User: The target is prophage pi2 protein 38: MKLVEFAELLTETGLIIQYHSFKKGQAPNPPYVVYTAGRPVVQLGDNQQEFKVDTVIVELVTDKKELALEEKLENLLNQSKFFFEKEDETYIDSEELFVVTYSVYLY

The starting antibody Fv is: VH: QVQLVQSGAEVKKPGSSVKVSCKASGYTSTNSLIHWVRQAPGQGLEWIGVINPGYGSTAYNQKFKGRATITADKSTSTAYMELSSLRSEDTAVYYCARREEREDGRYRQFGVWGQGTLVTVSS VL: QIQLTQSPSSLSASVGDRVTITCSASSSVLSLYWYQQKPGKAPKAWIYKASNLESGVPSRFSGSGSGTDYTLTISSLQPEDFATYYCQQPFTPPLTFGGGTKVEIK

Structure prediction before any mutation:
């Protein structure tokens, strides 16, 4: 699935979705989702040929721990049959934000 | 099918404020994002901002931050956009918009638009 | 902010003509969306993800492009195609629209 189709899928969360840009846009008030293209992963195919798997880094940003919202996002990913890994949970003290990060593989 | 019905046209003096409403009706159980977009006479479309009615989270076009306030009342399925310190350049049709479900269960972005609310700012 | 520049701003053409409208982004966008607006009406979703026609859009319409350069083409202009067409990028806040292209039928 292409990145743009994944971005449209993320809108099904009903959250504000922001493509990560280094330009000076202001972040929305939490909760929201940020997604960016990740580093492609190199894998071997059935006949030993190399191929790249594109990845998307998805960050769920909240101002308090929102387990129900994490579950909603994870269920969406599971229902769409994307392979994903839940990476770090980070609290950013200076912003008072929780950030839950997922790596999603676009096979 | 979801419809968005907006409040009626308004005439305002410079320096005042306007609050436009956008009521969702029809069958839906989802809290969809409500976007606000304006169109000055003879001009193009300009995004003002967005609200998630379920969480109250908002994002604004920086051009309007400090003057625009987007709110929602979940009990009435109504979103509001208030623009303060009005100038003649704020004369425009103001639209609300949201996603629309396609037959395949996917979504058409900006698929449902309100009918528009003309706001005229003049002395 | 990603600026979308449409060209031409207006055009006048005869029924049956091939019409091409361009949309150029100030930096690469994931994809581009097109809307049709008739006078006194709200915009209407027309083309999504650069090249996909919304339901009910006649097959004489097509879209193409990637990165920064996108086009909308009408292969054989019809009287009902009189409208203003807008491109849009919905992925990078602030969300932005092109300035519009007004199509008039001679």
């Amino acid at each position: 699935m292409k990145l743009v189709e994944f971005a449209e899928l993320l809108t099904e969360t009903g959250l504000i979705i922001q493509y990560h840009s280094f330009k000076k846009g202001q972040a929305p008030n939490p909760p929201y989702v940020v997604y960016t293209a990740g580093r492609p992963v190199v894998q071997l195919g059935d006949n030993q040929q190399e191929f790249k798997v594109d990845t998307v880094i998805v960050e769920l940003v909240t101002d308090k721990k929102e387990l129900a919202l994490e579950e909603k996002l994870e269920n969406l990913l599971n229902q769409s049959k994307f392979f994903f890994e839940k990476e770090d949970e980070t609290y950013i003290d200076s912003e008072e934000l929780f950030v839950v990060t997922y790596s999603v593989y676009l096979y | 099918q979801v419809q968005l019905v907006q409040s009626g046209a308004e005439v305002k003096k410079p320096g005042s404020s306007v609050k436009v409403s956008c009521k969702a009706s029809g069958y839906t159980s989802t809290n969809s994002l409500i976007h606000w977009v304006r169109q000055a006479p003879g001009q193009g479309l300009e995004w003002i901002g967005v609200i998630n009615p379920g969480y109250g989270s908002t994002a604004y076009n920086q051009k309007f931050k400090g003057r625009a306030t987007i709110t929602a009342d979940k009990s009435t399925s109504t979103a509001y956009m208030e623009l303060s310190s009005l100038r003649s350049e704020d004369t425009a049709v103001y639209y609300c918009a949201r996603r629309e479900e396609r037959e395949d269960g996917r979504y058409r972005q900006f698929g449902v638009w309100g009918q528009g609310t003309l706001v005229t700012v003049s002395s | 902010q990603i600026q979308l520049t449409q060209s031409p701003s207006s055009l006048s053409a005869s029924v049956g003509d091939r019409v091409t409208i361009t949309c150029s982004a100030s930096s690469s966008v994931l994809s581009l969306y097109w809307y049709q607006q008739k006078p006194g009406k709200a915009p209407k979703a027309w083309i999504y993800k650069a090249s996909n026609l919304e339901s009910g859009v006649p097959s004489r319409f097509s879209g193409s492009g990637s990165g920064t350069d996108y086009t909308l083409t009408i292969s054989s202009l019809q009287p009902e195609d009189f409208a203003t067409y807008y491109c849009q990028q919905p992925f990078t806040p602030p969300l932005t629209f092109g300035g519009g292209t007004k199509v008039e039928i001679k």

Where does it sit on the target?

Reply: The light chain and CDR-H3 meet the helix running from Leu3 to Glu12, whose glutamates lie beside nonpolar side chains. The light chain also reaches strand residues Gln18, Tyr19 and Tyr35. CDR-H1 and CDR-H2 cover the loop from Gly14 to Ile16, and CDR-H2 extends to the loop from Pro28 to Pro31.

Binder residues carry H: or L: for the heavy or light chain, each numbered sequentially, and target residues have no prefix. All structures and outcomes here are computed, not measured.

User: What does L:Ser31Gly do in CDR-L1?

Reply: It is predicted to weaken binding greatly. The serine rests against Val4, and with glycine the complex cannot be modelled reliably. Losing that contact and loosening the backbone may both contribute.

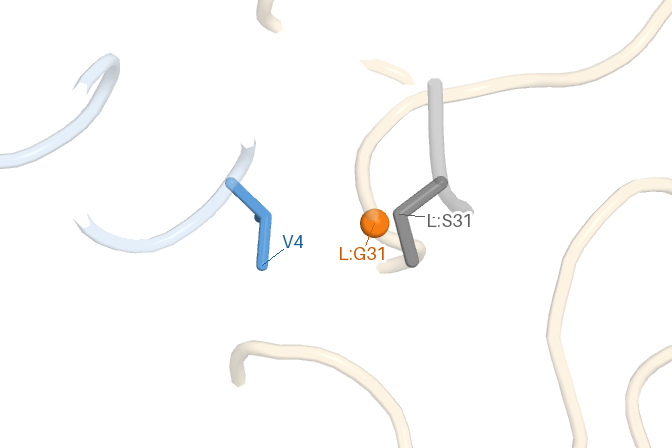
L:Ser31Gly beside Val4, with the old side chain in gray, the new residue in orange and the target in blue. Dashes in these pictures mark polar contacts in a single prediction; only those that persist from model to model count as bonds in the text.

User: And L:Tyr33Phe, in the same loop?

Reply: Predicted affinity is far lower than for the starting design. The tyrosine hydrogen-bonds to Glu8, while the variant has no dependable placement. Phenylalanine lacks only the hydroxyl, which suggests that the ring alone is not enough.

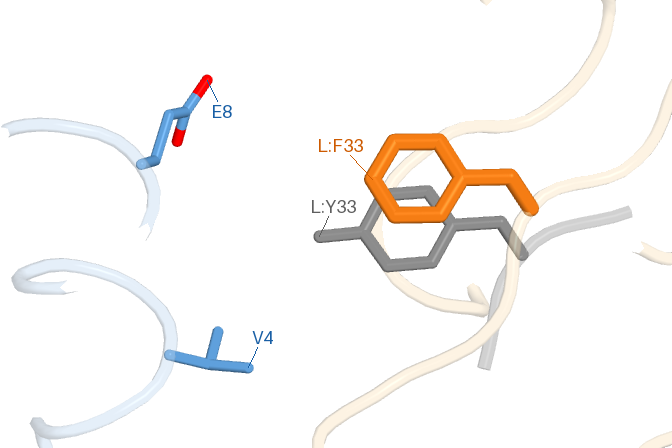
L:Tyr33Phe with Val4 and Glu8.

User: What about H:Tyr107Arg, L:Leu30Val and L:Phe91Trp together?

Reply: They are expected to hurt badly, so the starting design stays. H:Tyr107 lies against Glu12, L:Leu30 against Leu3, Tyr19 and Tyr35, and L:Phe91 against Ala7 and Glu8. Resizing the two nonpolar side chains may spoil their fit, but the variant's position is uncertain and no single substitution can be blamed.

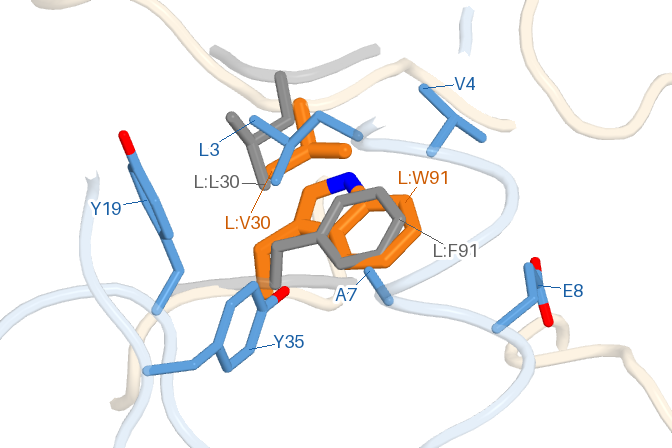
L:Phe91Trp and L:Leu30Val among Leu3, Ala7, Glu8, Tyr19 and Tyr35.

User: How does H:Asn52Ser fare in CDR-H2?

Reply: It is predicted to strengthen binding and becomes the best design so far. Serine keeps the asparagine's hydrogen bond to the Gly14 backbone. Being shorter, it may let the loop settle closer: H:Tyr55 gains packing against Gly14, and H:Ser57 against Pro31. Farther away, H:Tyr107 picks up Glu8, while contacts from H:Arg99 to Thr11, L:Ser31 to Val4 and L:Phe91 to Ala7 drop out.

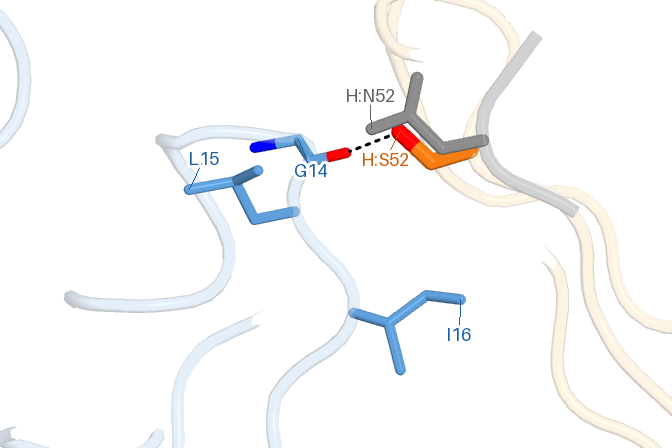
H:Asn52Ser beside Gly14, Leu15 and Ile16.

User: From there, what about H:Ser52Val, H:Ser57Glu and L:Leu30Tyr?

Reply: Predicted binding is sharply reduced, with no trustworthy structure. The serines hydrogen-bond to the backbone at Gly14 and Pro31, and neither replacement has a hydroxyl. Tyrosine may also crowd the leucine's place among Leu3, Val4, Tyr19 and Tyr35. These effects cannot be separated.

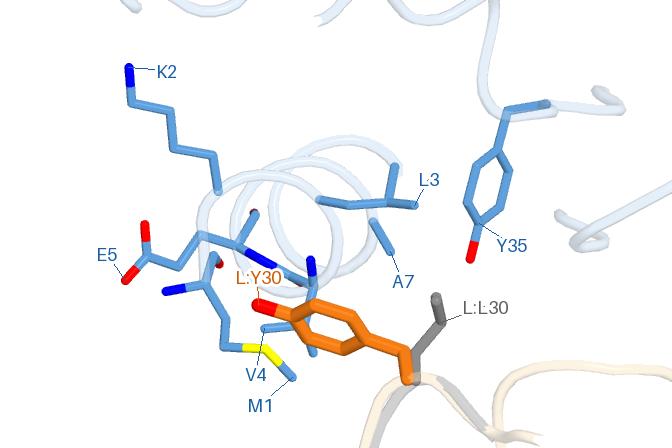
L:Leu30Tyr, overlaid on the earlier design's pose, near Leu3, Val4, Ala7 and Tyr35.

User: What happens with H:Arg108Ile in CDR-H3?

Reply: Predicted affinity is higher, and the substitution is carried forward with H:Ser52. Arginine has no stable partner on the target, whereas isoleucine sits against Glu8 and Thr11, and H:Tyr107 gives up its Glu8 contact. Although the helix is acidic, this position seems to suit a nonpolar group that covers the carbon atoms of those side chains.

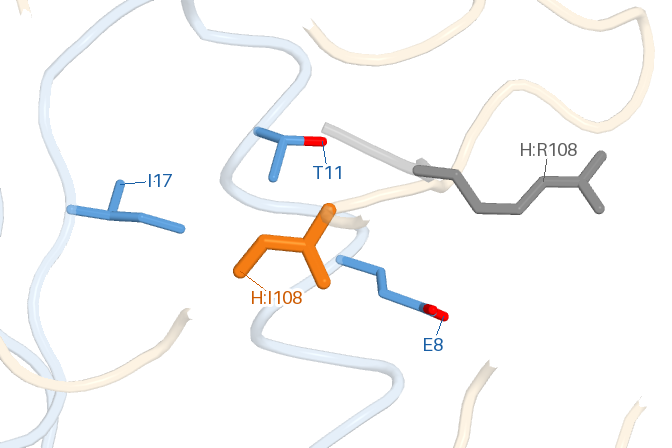
H:Arg108Ile with Glu8, Thr11 and Ile17.

User: And H:Leu33Val, H:Tyr55Arg and L:Thr92Val in one variant?

Reply: The combination is predicted to weaken binding severely, and no clear arrangement emerges. In the best design so far, H:Leu33 touches Leu15 and Ile16, and L:Thr92 grazes Tyr19. H:Tyr55 nestles among Gly14, Leu15, Pro31 and Leu69 and hydrogen-bonds to Lys72. Arginine would bring positive charge into that largely nonpolar patch beside a lysine, a plausible cause that this variant does not isolate.

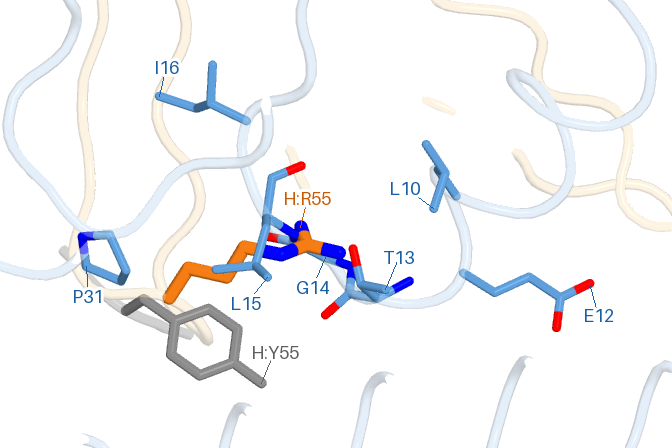
H:Tyr55Arg, overlaid on the earlier design's pose, near Gly14, Leu15 and Pro31.

User: What does H:Ser57Ile do alone?

Reply: It is expected to hurt greatly. The serine hydrogen-bonds to the Pro31 backbone and fits closely against that residue. The variant cannot be placed with confidence, probably because isoleucine removes the hydroxyl and adds bulk where space is tight.

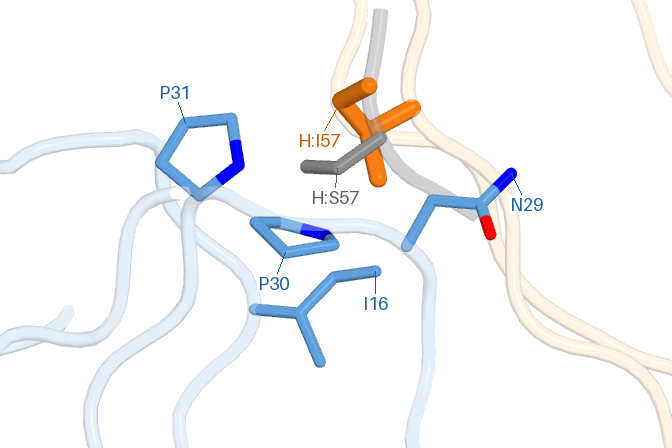
H:Ser57Ile with Ile16, Asn29, Pro30 and Pro31.

User: How about H:Leu33Asn in CDR-H1?

Reply: Predicted binding is essentially unchanged, so the variant is not adopted. Leucine's packing against Leu15 and Ile16 gives way to faint contact with that loop, while H:Tyr55 gains a hydrogen bond to the Thr13 backbone. Loss and gain may cancel.

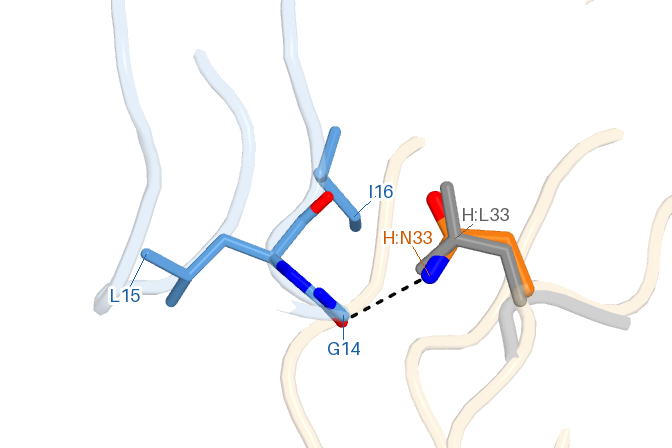
H:Leu33Asn beside Gly14, Leu15 and Ile16.

User: And H:Gly54Glu in CDR-H2?

Reply: Predicted affinity is about the same, and glycine stays. It makes no lasting contact, whereas glutamate forms a salt bridge with Lys72. Such a pair may barely repay the cost of drawing both charges away from water.

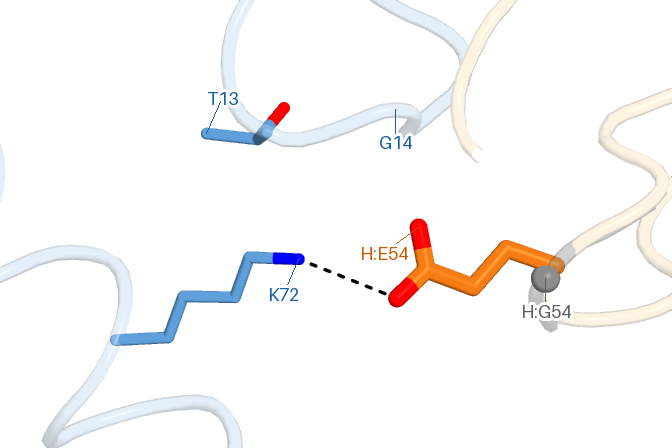
H:Gly54Glu with Thr13, Gly14 and Lys72.

User: What comes of L:Thr92Phe in CDR-L3?

Reply: Predicted binding is reduced. Threonine only brushes Tyr19 and phenylalanine packs against it, so the contacts do not explain the loss.

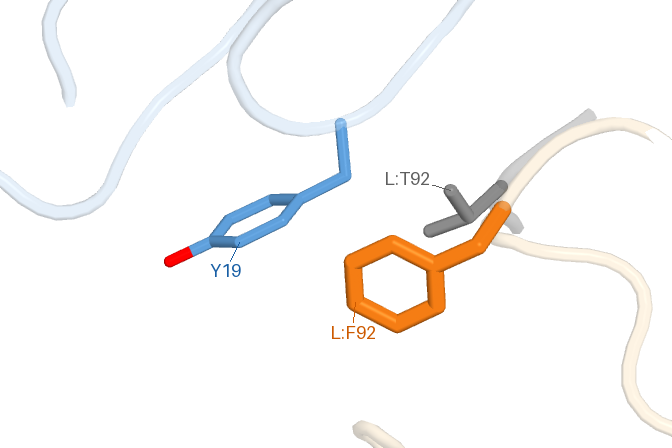
L:Thr92Phe beside Tyr19.

User: What about H:Ile108Gly?

Reply: It is predicted to weaken binding. Glycine loses the isoleucine's packing against Glu8 and Thr11, and H:Arg106 slips off Glu8. H:Tyr107 gains contact with Ala7 and Glu8, and H:Tyr55 bonds to the Thr13 backbone, apparently without making up the difference. This suggests that isoleucine contributes something beyond the removal of arginine.

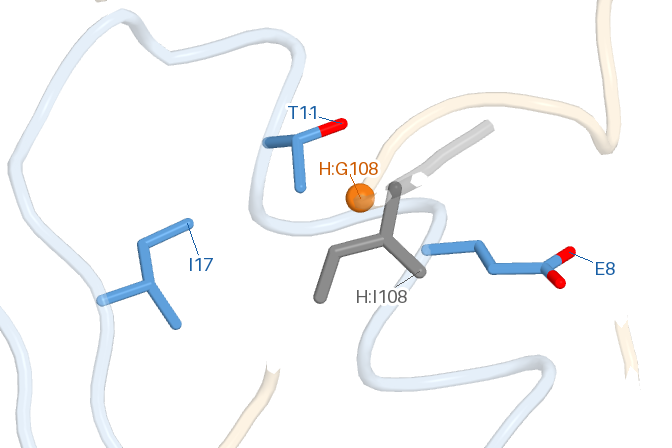
H:Ile108Gly with Glu8, Thr11 and Ile17.

User: How do H:Thr58Val, L:Tyr33Thr and L:Phe91His fare together?

Reply: Predicted affinity is lower. H:Val58 keeps only backbone bonding to Asn29, and L:Thr33 loses the tyrosine's light touch on Val4 and Glu8. L:Phe91 packs against Val4 and Ala7 and pairs backbone to backbone with Tyr19, whereas histidine merely skims that surface. New CDR-H2 contacts with Asn29 and Ile16 accompany lost CDR-H3 packing. Looser coverage of the helix may be responsible, though each substitution's share is unknown.

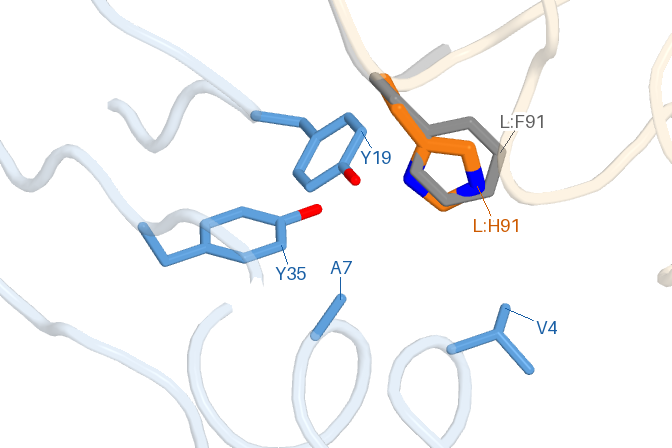
L:Phe91His among Val4, Ala7, Tyr19 and Tyr35.

User: And L:Tyr33Lys by itself?

Reply: Predicted binding is greatly reduced. Lysine finds no steady partner despite the nearby Glu8. L:Lys49 loses its salt bridge to Glu8, and H:Arg106 and H:Ile108 lose packing against Glu8 and Thr11 respectively, although H:Arg99 and H:Tyr107 gain helix contacts. The tyrosine's own slight contact cannot explain so large an effect, so it may help to position its neighbors.

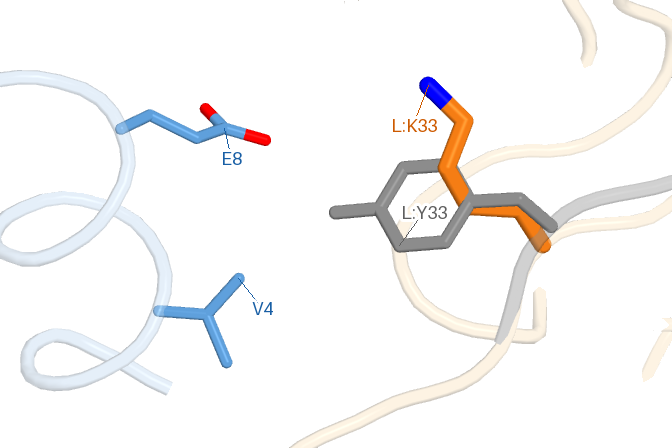
L:Tyr33Lys with Val4 and Glu8.

User: What does H:Arg99Leu do in CDR-H3?

Reply: It is expected to hurt. Arginine just reaches Thr11 and Glu12, and leucine only grazes Thr11. H:Tyr107 gains Glu12, but H:Arg106 again loses Glu8 and H:Ile108 loses Thr11. The arginine may support the loop's shape or complement the helix's negative charge.

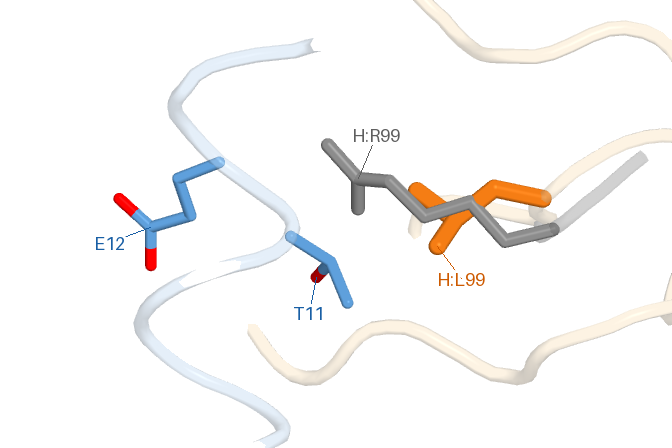
H:Arg99Leu beside Thr11 and Glu12.

User: What about combining H:Leu33Asn, H:Arg106Tyr and L:Pro93Met?

Reply: Predicted binding is improved, and all three are kept. H:Asn33 trades nonpolar packing for a hydrogen bond to the Leu15 backbone. H:Tyr106 lies along Glu8, Leu9 and Glu12, giving up the arginine's salt bridge to Glu12. H:Arg99 takes over that bridge and also packs against Thr11. Where proline rests on Gln18, L:Met93 bonds to it through its own backbone and extends to the nonpolar Ile16 and Phe22. Since H:Leu33Asn alone is neutral, the gain probably involves the other substitutions or the combination.

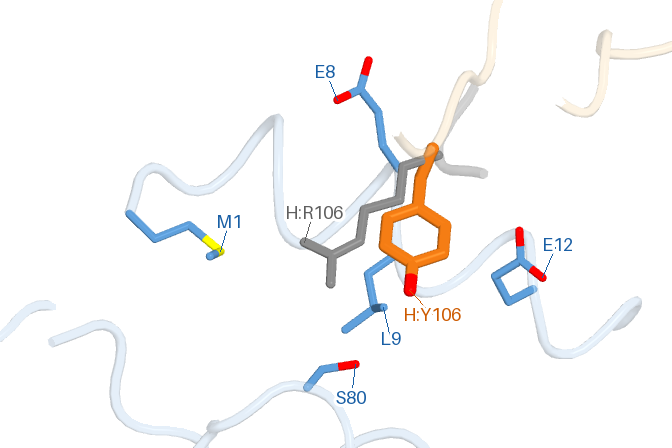
H:Arg106Tyr with Glu8, Leu9 and Glu12.

User: Which design is best overall?

Reply: The one carrying H:Leu33Asn, H:Asn52Ser, H:Arg106Tyr, H:Arg108Ile and L:Pro93Met. Its predicted affinity is far higher than the starting design's, and its interface is modelled with confidence: VH: QVQLVQSGAEVKKPGSSVKVSCKASGYTSTNSNIHWVRQAPGQGLEWIGVISPGYGSTAYNQKFKGRATITADKSTSTAYMELSSLRSEDTAVYYCARREEREDGYYIQFGVWGQGTLVTVSS VL: QIQLTQSPSSLSASVGDRVTITCSASSSVLSLYWYQQKPGKAPKAWIYKASNLESGVPSRFSGSGSGTDYTLTISSLQPEDFATYYCQQPFTMPLTFGGGTKVEIK

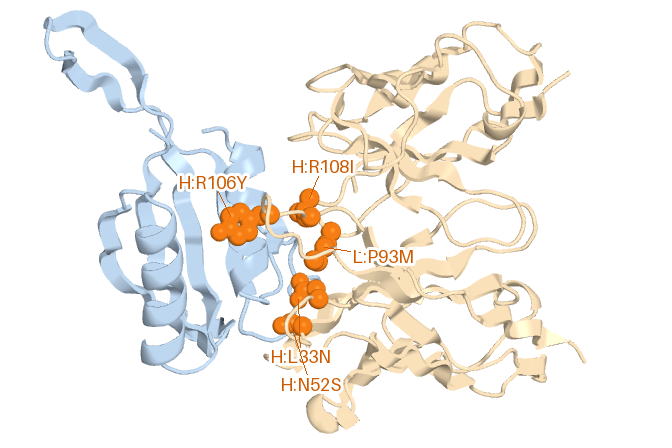
The final complex, with the target in pale blue, the binder in pale orange and side chains that differ from the start as orange spheres.

User: What does this target want from a binder?

Reply: Along the acidic helix, the predictions favor packing from H:Tyr106 and H:Ile108, with positive charge where it finds partners: H:Arg99 at Glu12, and L:Lys49 at Glu5 and Glu8. At the target's loops, they favor small hydroxyl side chains at H:52 and H:57 that bond to the backbone, alongside the ring of H:Tyr55. H:33 accepts leucine or asparagine. Nonpolar L:Leu30, L:Phe91 and L:Met93 cover the hydrophobic surface, though these positions are varied only in combinations.

The predictions also favor retaining L:Ser31 and L:Tyr33 despite their modest contacts. They argue against isoleucine at H:57, phenylalanine at L:92, leucine at H:99 and removing the side chain at H:108. An added contact or salt bridge does not by itself mean higher predicted affinity.